# Reshaping a nanobody against a universal stress family protein

The target is a universal stress family protein from Rhodobacterales: MYKNILVPVAVDHGPHLGEVLGVARAVRAEGGTITVLTVAEAIPPYVSQYLPEGQDAKARDMIREELEGEFQDSPDVEVRVVTGHAGMTIVDFAKTHGVDCIVMHSHRPGLQDYFLGSTAARVVRHAPCSVHVVR

The starting nanobody, numbered sequentially along its chain: QVQLQESGGGLVQPGGSLRLSCAASGRILRNSVDSWFRQAPGKEREFVATALGGGRVKFYADSVQGRFTVSRDNAKNTVYLQMNSLKPEDTAVYYCAIYEENDDGEEYEYWGQGTQVTVSS

The predicted pose of the binder on its target:
């Protein structure tokens, strides 16, 4: 079905990850790849001025290593961490890495359960590929 | 609008402990950068600690490293600063600052009004 699947995951991903990976595996073509992508916010200047240089890269490495440990029983999954604004970064990543399907959770629990979260809505509107939104 | 309310400050003896809380109201803050700053009388505001990546990554000022711990309880939408082995030079007003991008991609910087910590015998 799809050869290059992207699974965006929030830094506090919670219990919904299994549902999303299940869908990704179900629509994956033979020999296809699944990339789990976490988008970390950039450290704002009023904080970063107090940190040693290279702390953004160090922060990404620390997050990636922890997530890789969480996925060590899933050797079919690659983990990537990038810095940026969630929705636009997911779209840009998909464009630059030849992603042919994004599988993501609607992460808007609260007021109206059937409303799409703004990250998911932005991805659906702007993605260069198929988007599967898990509710 | 998100509003921050600090609490947990007070008077404590040297060597004592306090836990500061910074409760955020309005909406749940996800993927935020949570920071603590402090300001002593007559001094510039200084950085204390920050947490990001859902609390996975933490940085501390050298003066508090090993004594203070920053953390977040996502269910309560609350940031904490656990302060151990307190010293008189830790006396200051402590401020919580949270940076986040909301669901619409807008970036926000929120500050609390501060809570006083006094360390003296």
């Amino acid at each position: 079905m799809y050869k290059n699947i992207l699974v965006p995951v929030a830094v506090d991903h919670g219990p919904h990850l299994g549902e999303v990976l299940g869908v990704a595996r179900a629509v994956r073509a033979e020999g296809g790849t699944i990339t789990v992508l976490t988008v970390a916010e950039a450290i704002p200047p009023y904080v970063s001025q107090y940190l040693p240089e290279g702390q953004d890269a160090k922060a990404r490495d620390m997050i990636r290593e922890e997530l890789e440990g969480e996925f060590q029983d899933s050797p079919d999954v690659e983990v990537r961490v990038v810095t940026g604004h969630a929705g636009m970064t997911i779209v840009d990543f998909a464009k630059t890495h030849g992603v042919d399907c994004i599988v993501m959770h609607s992460h808007r629990p609260g007021l109206q359960d059937y409303f799409l979260g703004s990250t998911a809505a932005r991805v659906v509107r702007h993605a260069p590929c198929s988007v599967h939104v898990v509710r | 609008q998100v509003q921050l309310q600090e609490s947990g400050g007070g008077l404590v003896q040297p060597g004592g402990s306090l836990r500061l809380s910074c409760a955020a109201s309005g909406r749940i803050l996800r993927n935020s950068v949570d920071s603590w700053f402090r300001q002593a009388p007559g001094k510039e505001r200084e950085f204390v600690a920050t947490a990001l990546g859902g609390g996975r990554v933490k940085f501390y000022a050298d003066s508090v490293q090993g004594r203070f711990t920053v953390s977040r309880d996502n269910a309560k939408n609350t940031v904490y600063l656990q302060m151990n082995s307190l010293k008189p030079e830790d006396t200051a007003v402590y401020y919580c600052a949270i940076y986040e991008e909301n669901d619409d991609g807008e970036e926000y910087e929120y500050w609390g009004q501060g809570t006083q910590v006094t360390v003296s015998s």

All structures and binding changes here are computed, not measured.

## Round 1

Q: What do S to R at position 35, Y to F at 99 and E to D at 107 do? The nanobody's Y99 packs against target P44 and Y46, while its S35 and E107 only graze target V47 and H85, respectively.

A: The variant comes out far behind the starting design, our reference, in the prediction. No reliable pose emerges, so contacts cannot identify a culprit.

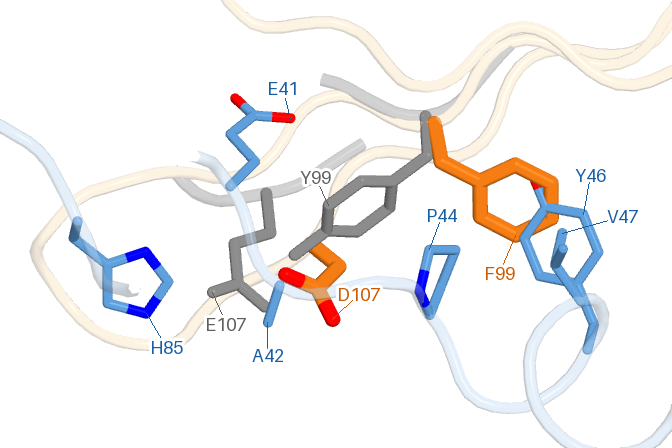
Y to F at 99 and E to D at 107, overlaid on the reference pose near target P44, Y46 and H85, with old side chains gray, new ones orange and target residues blue. Only one of the repeated predictions is pictured each time, with dashes for its possible hydrogen bonds; the text counts only contacts that most of the models share.

## Round 2

Q: How about G to P at position 54, A to L at 97 and E to K at 101? Binder G54 brushes target V11, A97 meets target Y46, and E101 hydrogen-bonds to target E41 and H85.

A: It ranks far worse, with no dependable pose. Proline may strain CDR2, or leucine may crowd Y46.

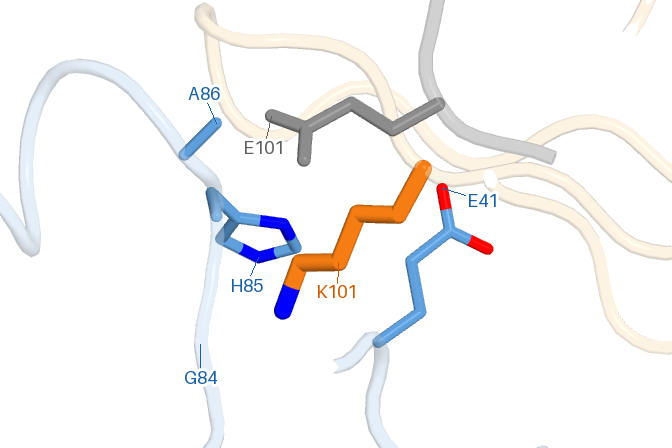
E to K at 101, overlaid on the reference pose near target E41 and H85.

## Round 3

Q: What follows from S to Y at position 32, V to R at 33 and D to Y at 103? Binder S32 skims target E41, V33 rests on target P44, and D103 forms a salt bridge with target R108.

A: A large destabilization is predicted. The pose is uncertain, though these bulkier side chains may be hard to accommodate.

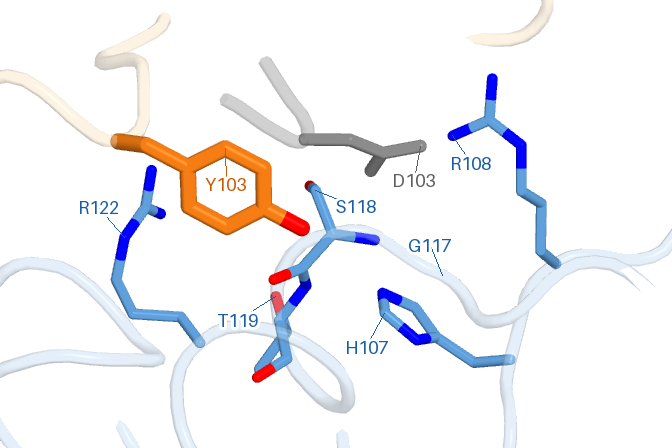
D to Y at 103, overlaid on the reference pose near target R108 and S118.

## Round 4

Q: And N to H at position 31 with V to I at 57? Binder N31 lies against target E41, and V57 against helical target residues A59, M62 and I63.

A: The ranking is about level, so the reference stays. H31 adds a hydrogen bond to the target's V39 backbone, and I57 trades target I63 for K58. Binder R56 loses its salt bridge to target E70, so gains and losses may cancel.

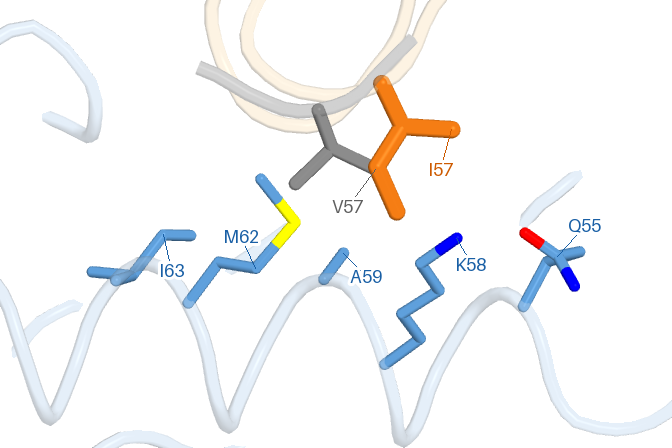
V to I at 57, beside target K58, A59, M62 and I63.

## Round 5

Q: What about L to V at position 52, G to N at 54 and Y to W at 99? Binder L52 touches target I43, G54 grazes target V11, and Y99 covers target P44 and Y46.

A: This one ranks worse. V52 and W99 keep the same partners and N54 reaches target D12, so the contacts leave the drop unexplained.

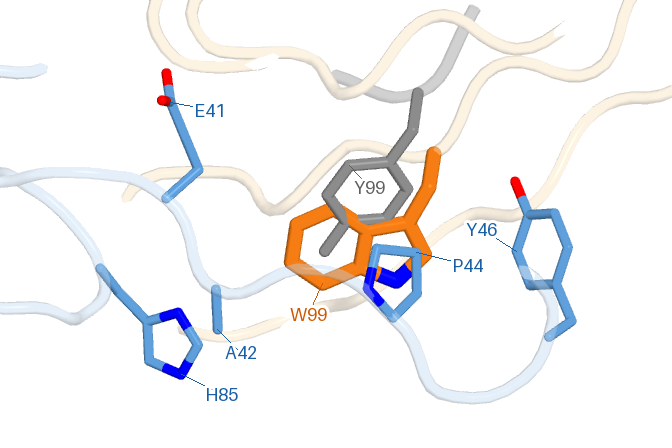
Y to W at 99, beside target P44 and Y46.

## Round 6

Q: How do N to K at position 31, S to V at 35 and Y to M at 99 fare? The old residues meet target E41, V47 (faintly), and P44 and Y46, respectively.

A: They come out behind in the prediction. Lysine could in principle pair with E41, but there is no trustworthy pose to check.

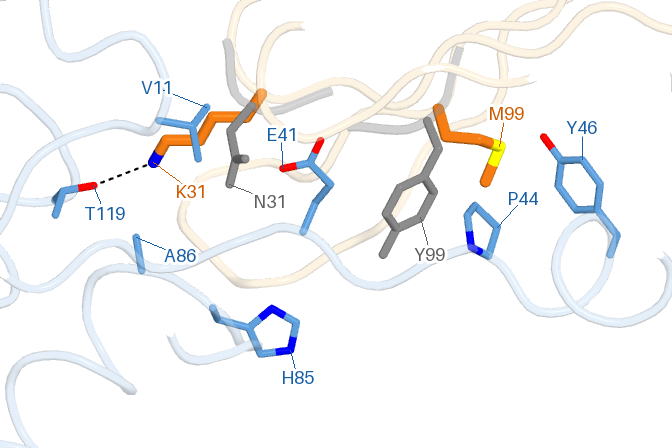
N to K at 31 and Y to M at 99, near target E41, P44 and Y46.

## Round 7

Q: What happens with S to P at position 32, A to I at 97 and E to L at 107? Binder A97 sits against target Y46; S32 and E107 hardly reach the target.

A: The design ranks far worse and lacks a credible pose. As in round 2, enlarging CDR3's position 97 may crowd Y46, although a proline again confounds the comparison.

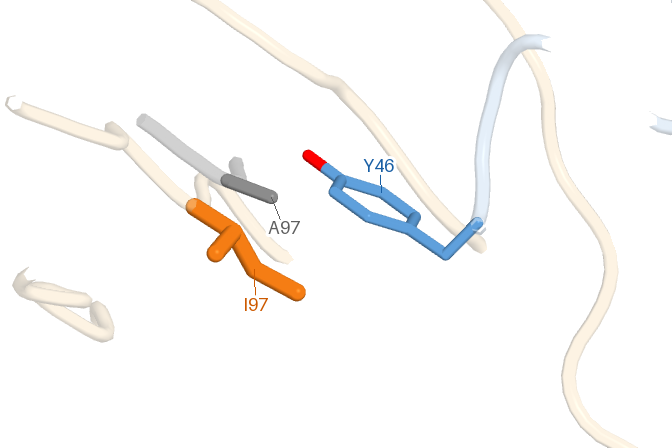
A to I at 97, beside target Y46.

## Round 8

Q: What of S to H at position 35, D to P at 103 and D to V at 104? Binder S35 grazes target V47, D103 pairs with target R108, and D104 skims target R122.

A: The set is predicted to destabilize the complex. H35 packs against target P44, Y46 and V47 and hydrogen-bonds to Y46. However, the R108 salt bridge and binder A97's contact with Y46 disappear, perhaps outweighing that gain.

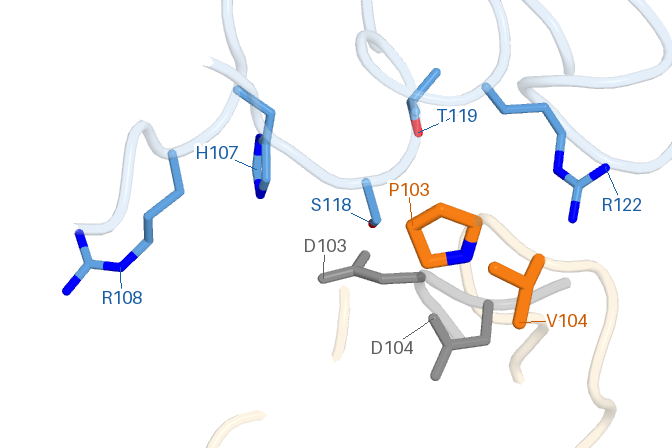
D to P at 103 and D to V at 104, near target R108, S118 and R122.

## Round 9

Q: How do N to Q at position 31 and Y to R at 99 compare? Binder N31 contacts target E41, and Y99 contacts target P44 and Y46.

A: The prediction is essentially a tie, and the reference stands. Q31 makes only glancing contacts, while R99 keeps both of tyrosine's partners, suggesting that position 99 needs no aromatic ring.

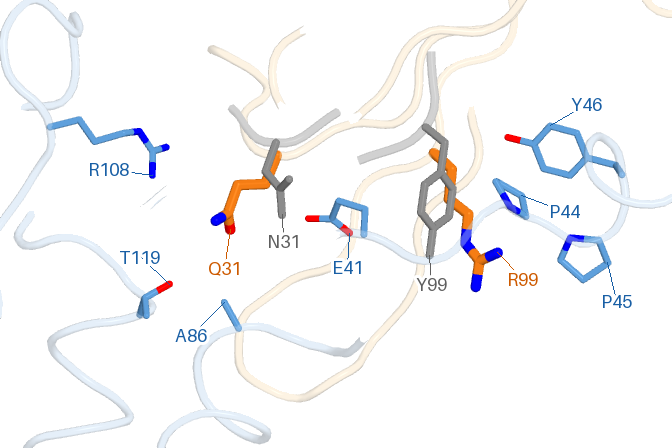
Y to R at 99 and N to Q at 31, near target E41, P44 and Y46.

## Round 10

Q: What comes of R to K at position 30 and R to I at 56? Binder R30 forms a salt bridge with target D12. R56 bridges to target E66 and E70, hydrogen-bonds to the target's V11 backbone and packs against I63.

A: The pair ranks better and becomes the reference. K30 makes no lasting contact, while I56 nestles against target V11, I63 and E66. Exposed salt bridges compete with water, so nonpolar packing may be worth more here.

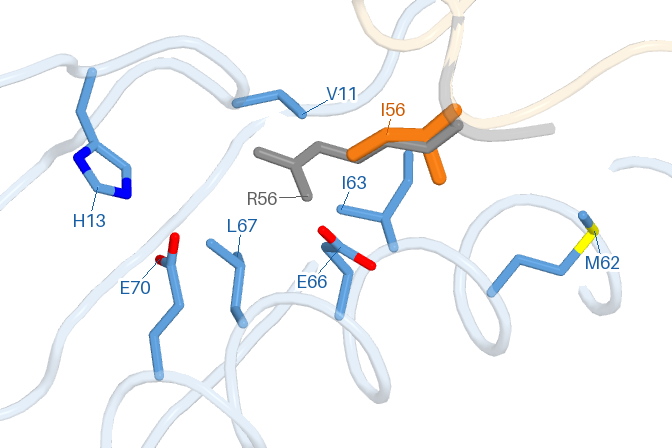
R to I at 56, among target V11, I63, E66 and E70.

## Round 11

Q: What about S to L at position 32, F to A at 59 and Y to F at 99? Binder S32 brushes target E41, F59 lies on target L51 and Q55, and Y99 on target P44 and Y46.

A: The variant falls far behind in the prediction, without a settled pose. Removing the F59 ring plausibly uncovers a greasy patch.

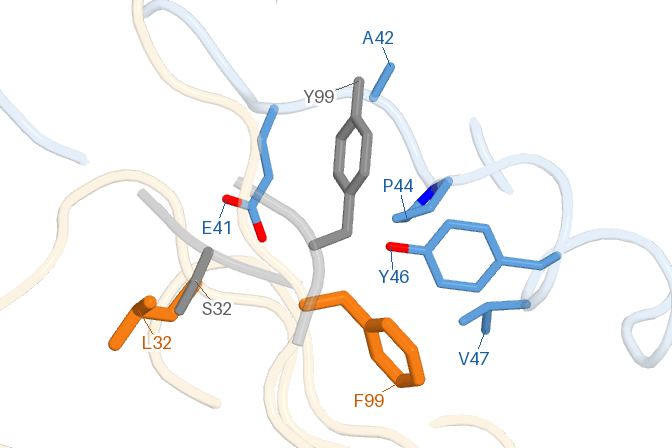
Y to F at 99 and S to L at 32, near target E41, P44 and Y46.

## Round 12

Q: And G to S at position 54, Y to A at 99 and E to R at 101? Binder G54 hardly touches the target, Y99 packs against target P44 and Y46, and E101 hydrogen-bonds to target H85.

A: They are predicted to stabilize the complex, giving a new reference. The pose shifts: R101 forms a salt bridge with target E41 and hydrogen-bonds to the E41 and A42 backbone. A99 keeps target Y46, S54 grazes target D12, and binder F59 gains target I43, K58 and M62. Some other contacts lapse, including binder F37's with Y46. A positive charge suits E41 and alanine may make room, but neither is tested alone.

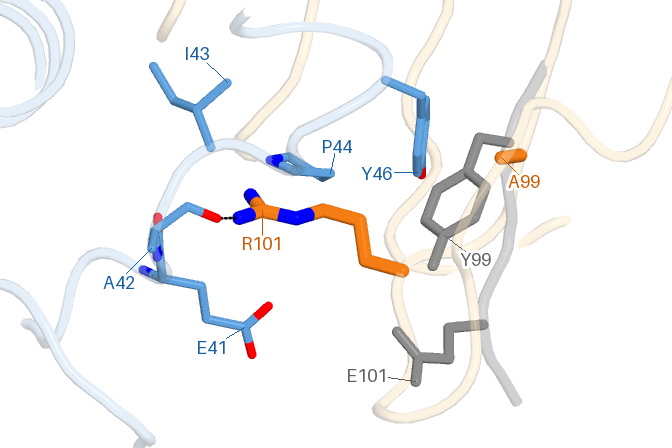
E to R at 101 and Y to A at 99 near target E41, A42 and Y46, with the old binder overlaid on the new pose.

## Round 13

Q: What do K to P at position 30, I to V at 56 and F to Y at 59 bring? Binder K30 grazes target P109, I56 meets target V11, I63 and E66, and F59 spans target I43, L51, Q55, K58 and M62.

A: The result ranks far worse. V56 keeps isoleucine's partners. Y59 hydrogen-bonds to the Q55 backbone but loses K58 and M62, so its hydroxyl may fit poorly. Binder R101 also loses its bond to the target's E41 backbone.

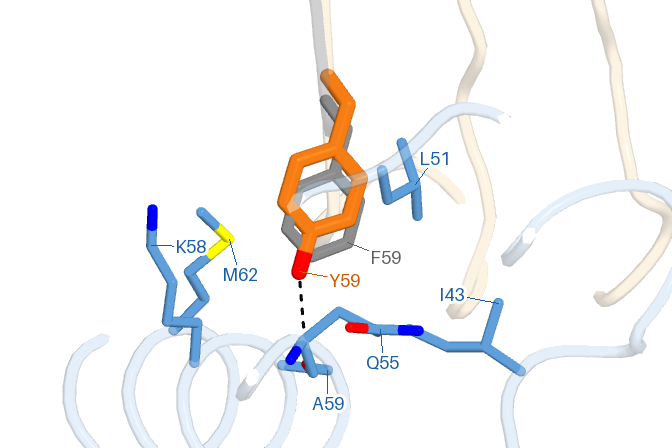
F to Y at 59, among target I43, L51, Q55, K58 and M62.

## Round 14

Q: How about F to V at position 59, E to L at 107 and Y to I at 108? Binder F59 covers the patch around target L51, E107 skims target Y46, and Y108 packs against target Y46 and V47.

A: The prediction puts it far behind. The pose moves, V59 retains only L51, I108 loses steady contact and binder R101's backbone bonds vanish. L107's new contact with target P44 apparently cannot make up for the missing rings.

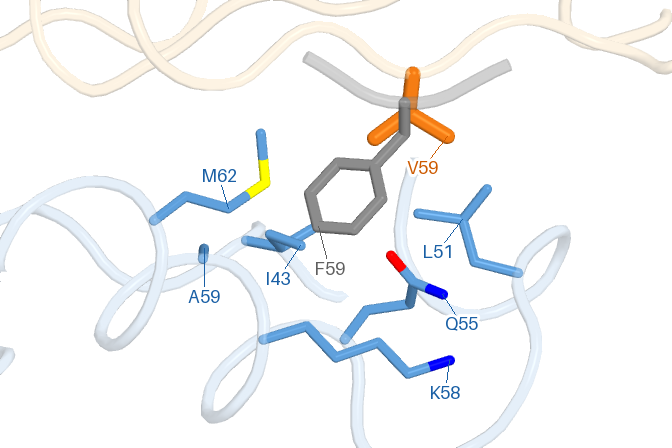
F to V at 59, near target I43, L51 and M62.

## Round 15

Q: What happens with G to A at position 53, S to F at 54 and D to G at 103? The old residues only graze target V11, D12 and H85, respectively.

A: This set comes out ahead in the prediction and is the new reference. F54 packs against V11 and D12, while A53 remains marginal and G103 makes no stable contact. The added ring is a likely contributor, even as binder I56 loses V11 and R101 loses its bond to the target's E41 backbone.

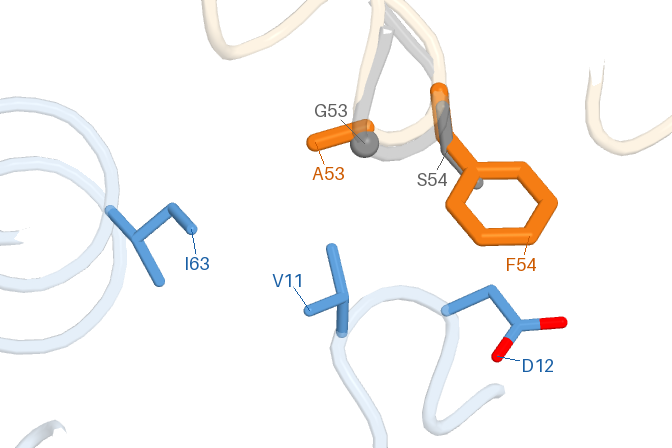
S to F at 54 and G to A at 53, near target V11, D12 and I63.

## Round 16

Q: What of T to D at position 50, L to V at 52 and I to L at 56? Binder T50 rests on target V47, L52 brushes target I43 and V47, and I56 meets target I63 and E66.

A: It ranks far worse, and no convincing pose appears. Burying aspartate against nonpolar V47 could be costly.

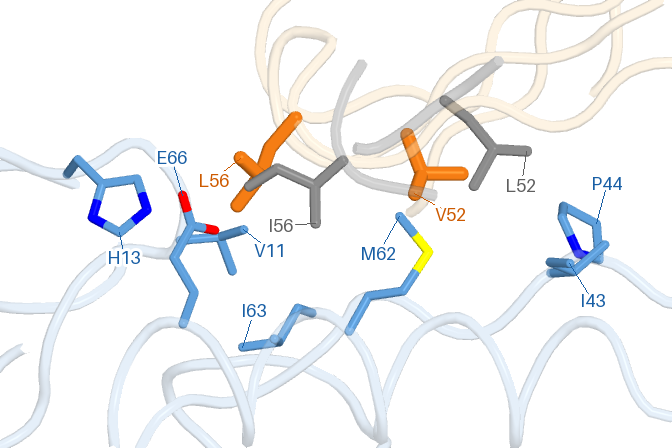
I to L at 56 and L to V at 52, near target I43, I63 and E66.

## Round 17

Q: What do V to T at position 57 and Y to V at 108 do? Binder V57 packs against target A59, M62 and I63, and Y108 against target Y46.

A: They are predicted to destabilize the complex sharply, leaving the pose uncertain. Threonine's hydroxyl probably suits that nonpolar patch poorly, and valine offers Y46 less surface than a ring.

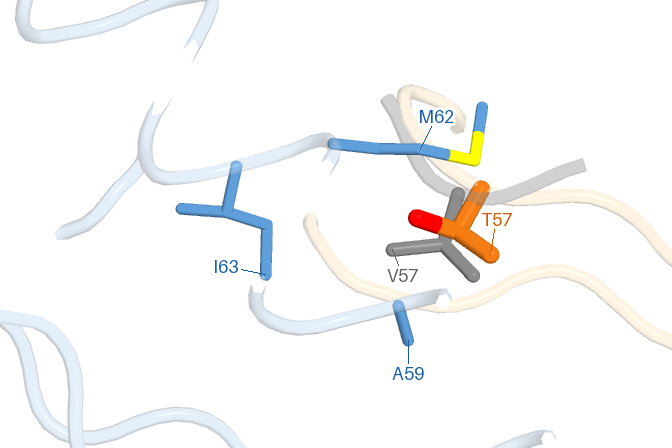
V to T at 57, beside target A59, M62 and I63.

## What this target wants

The best design combines the replacements from rounds 10, 12 and 15 and ranks far better than the start, with a confidently modelled interface: QVQLQESGGGLVQPGGSLRLSCAASGRILKNSVDSWFRQAPGKEREFVATALAFGIVKFYADSVQGRFTVSRDNAKNTVYLQMNSLKPEDTAVYYCAIAERNGDGEEYEYWGQGTQVTVSS

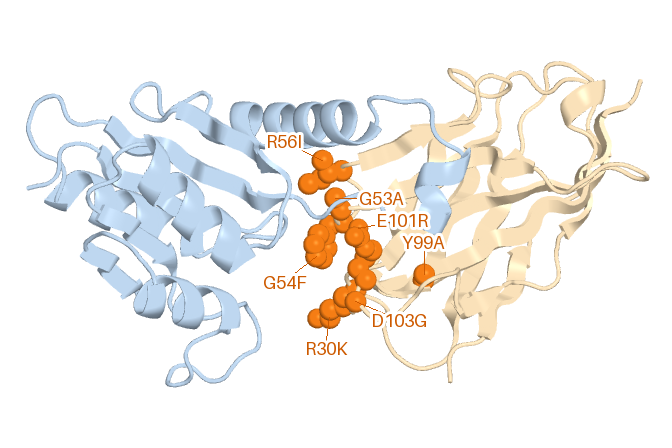
The final complex, with the target pale blue, the binder pale orange and changed side chains as orange spheres.

The predictions favor a largely nonpolar CDR2: F54 on target V11 and D12, I56 on target I63 and E66, V57 on target A59, M62 and I63, and F59 reaching from target I43 and L51 to M62. Binder T50 covers target V47, and framework F37 and F47 meet target Y50.

In CDR3, they favor small A99 and aromatic Y108 against target Y46, which binder V33 also touches, plus positively charged R101 beside target E41.

They disfavor variants that replace the binder's F59, shrink Y108, enlarge A97, or add polarity at 50 or 57. Because replacements always came in groups, these preferences are inferences from combinations.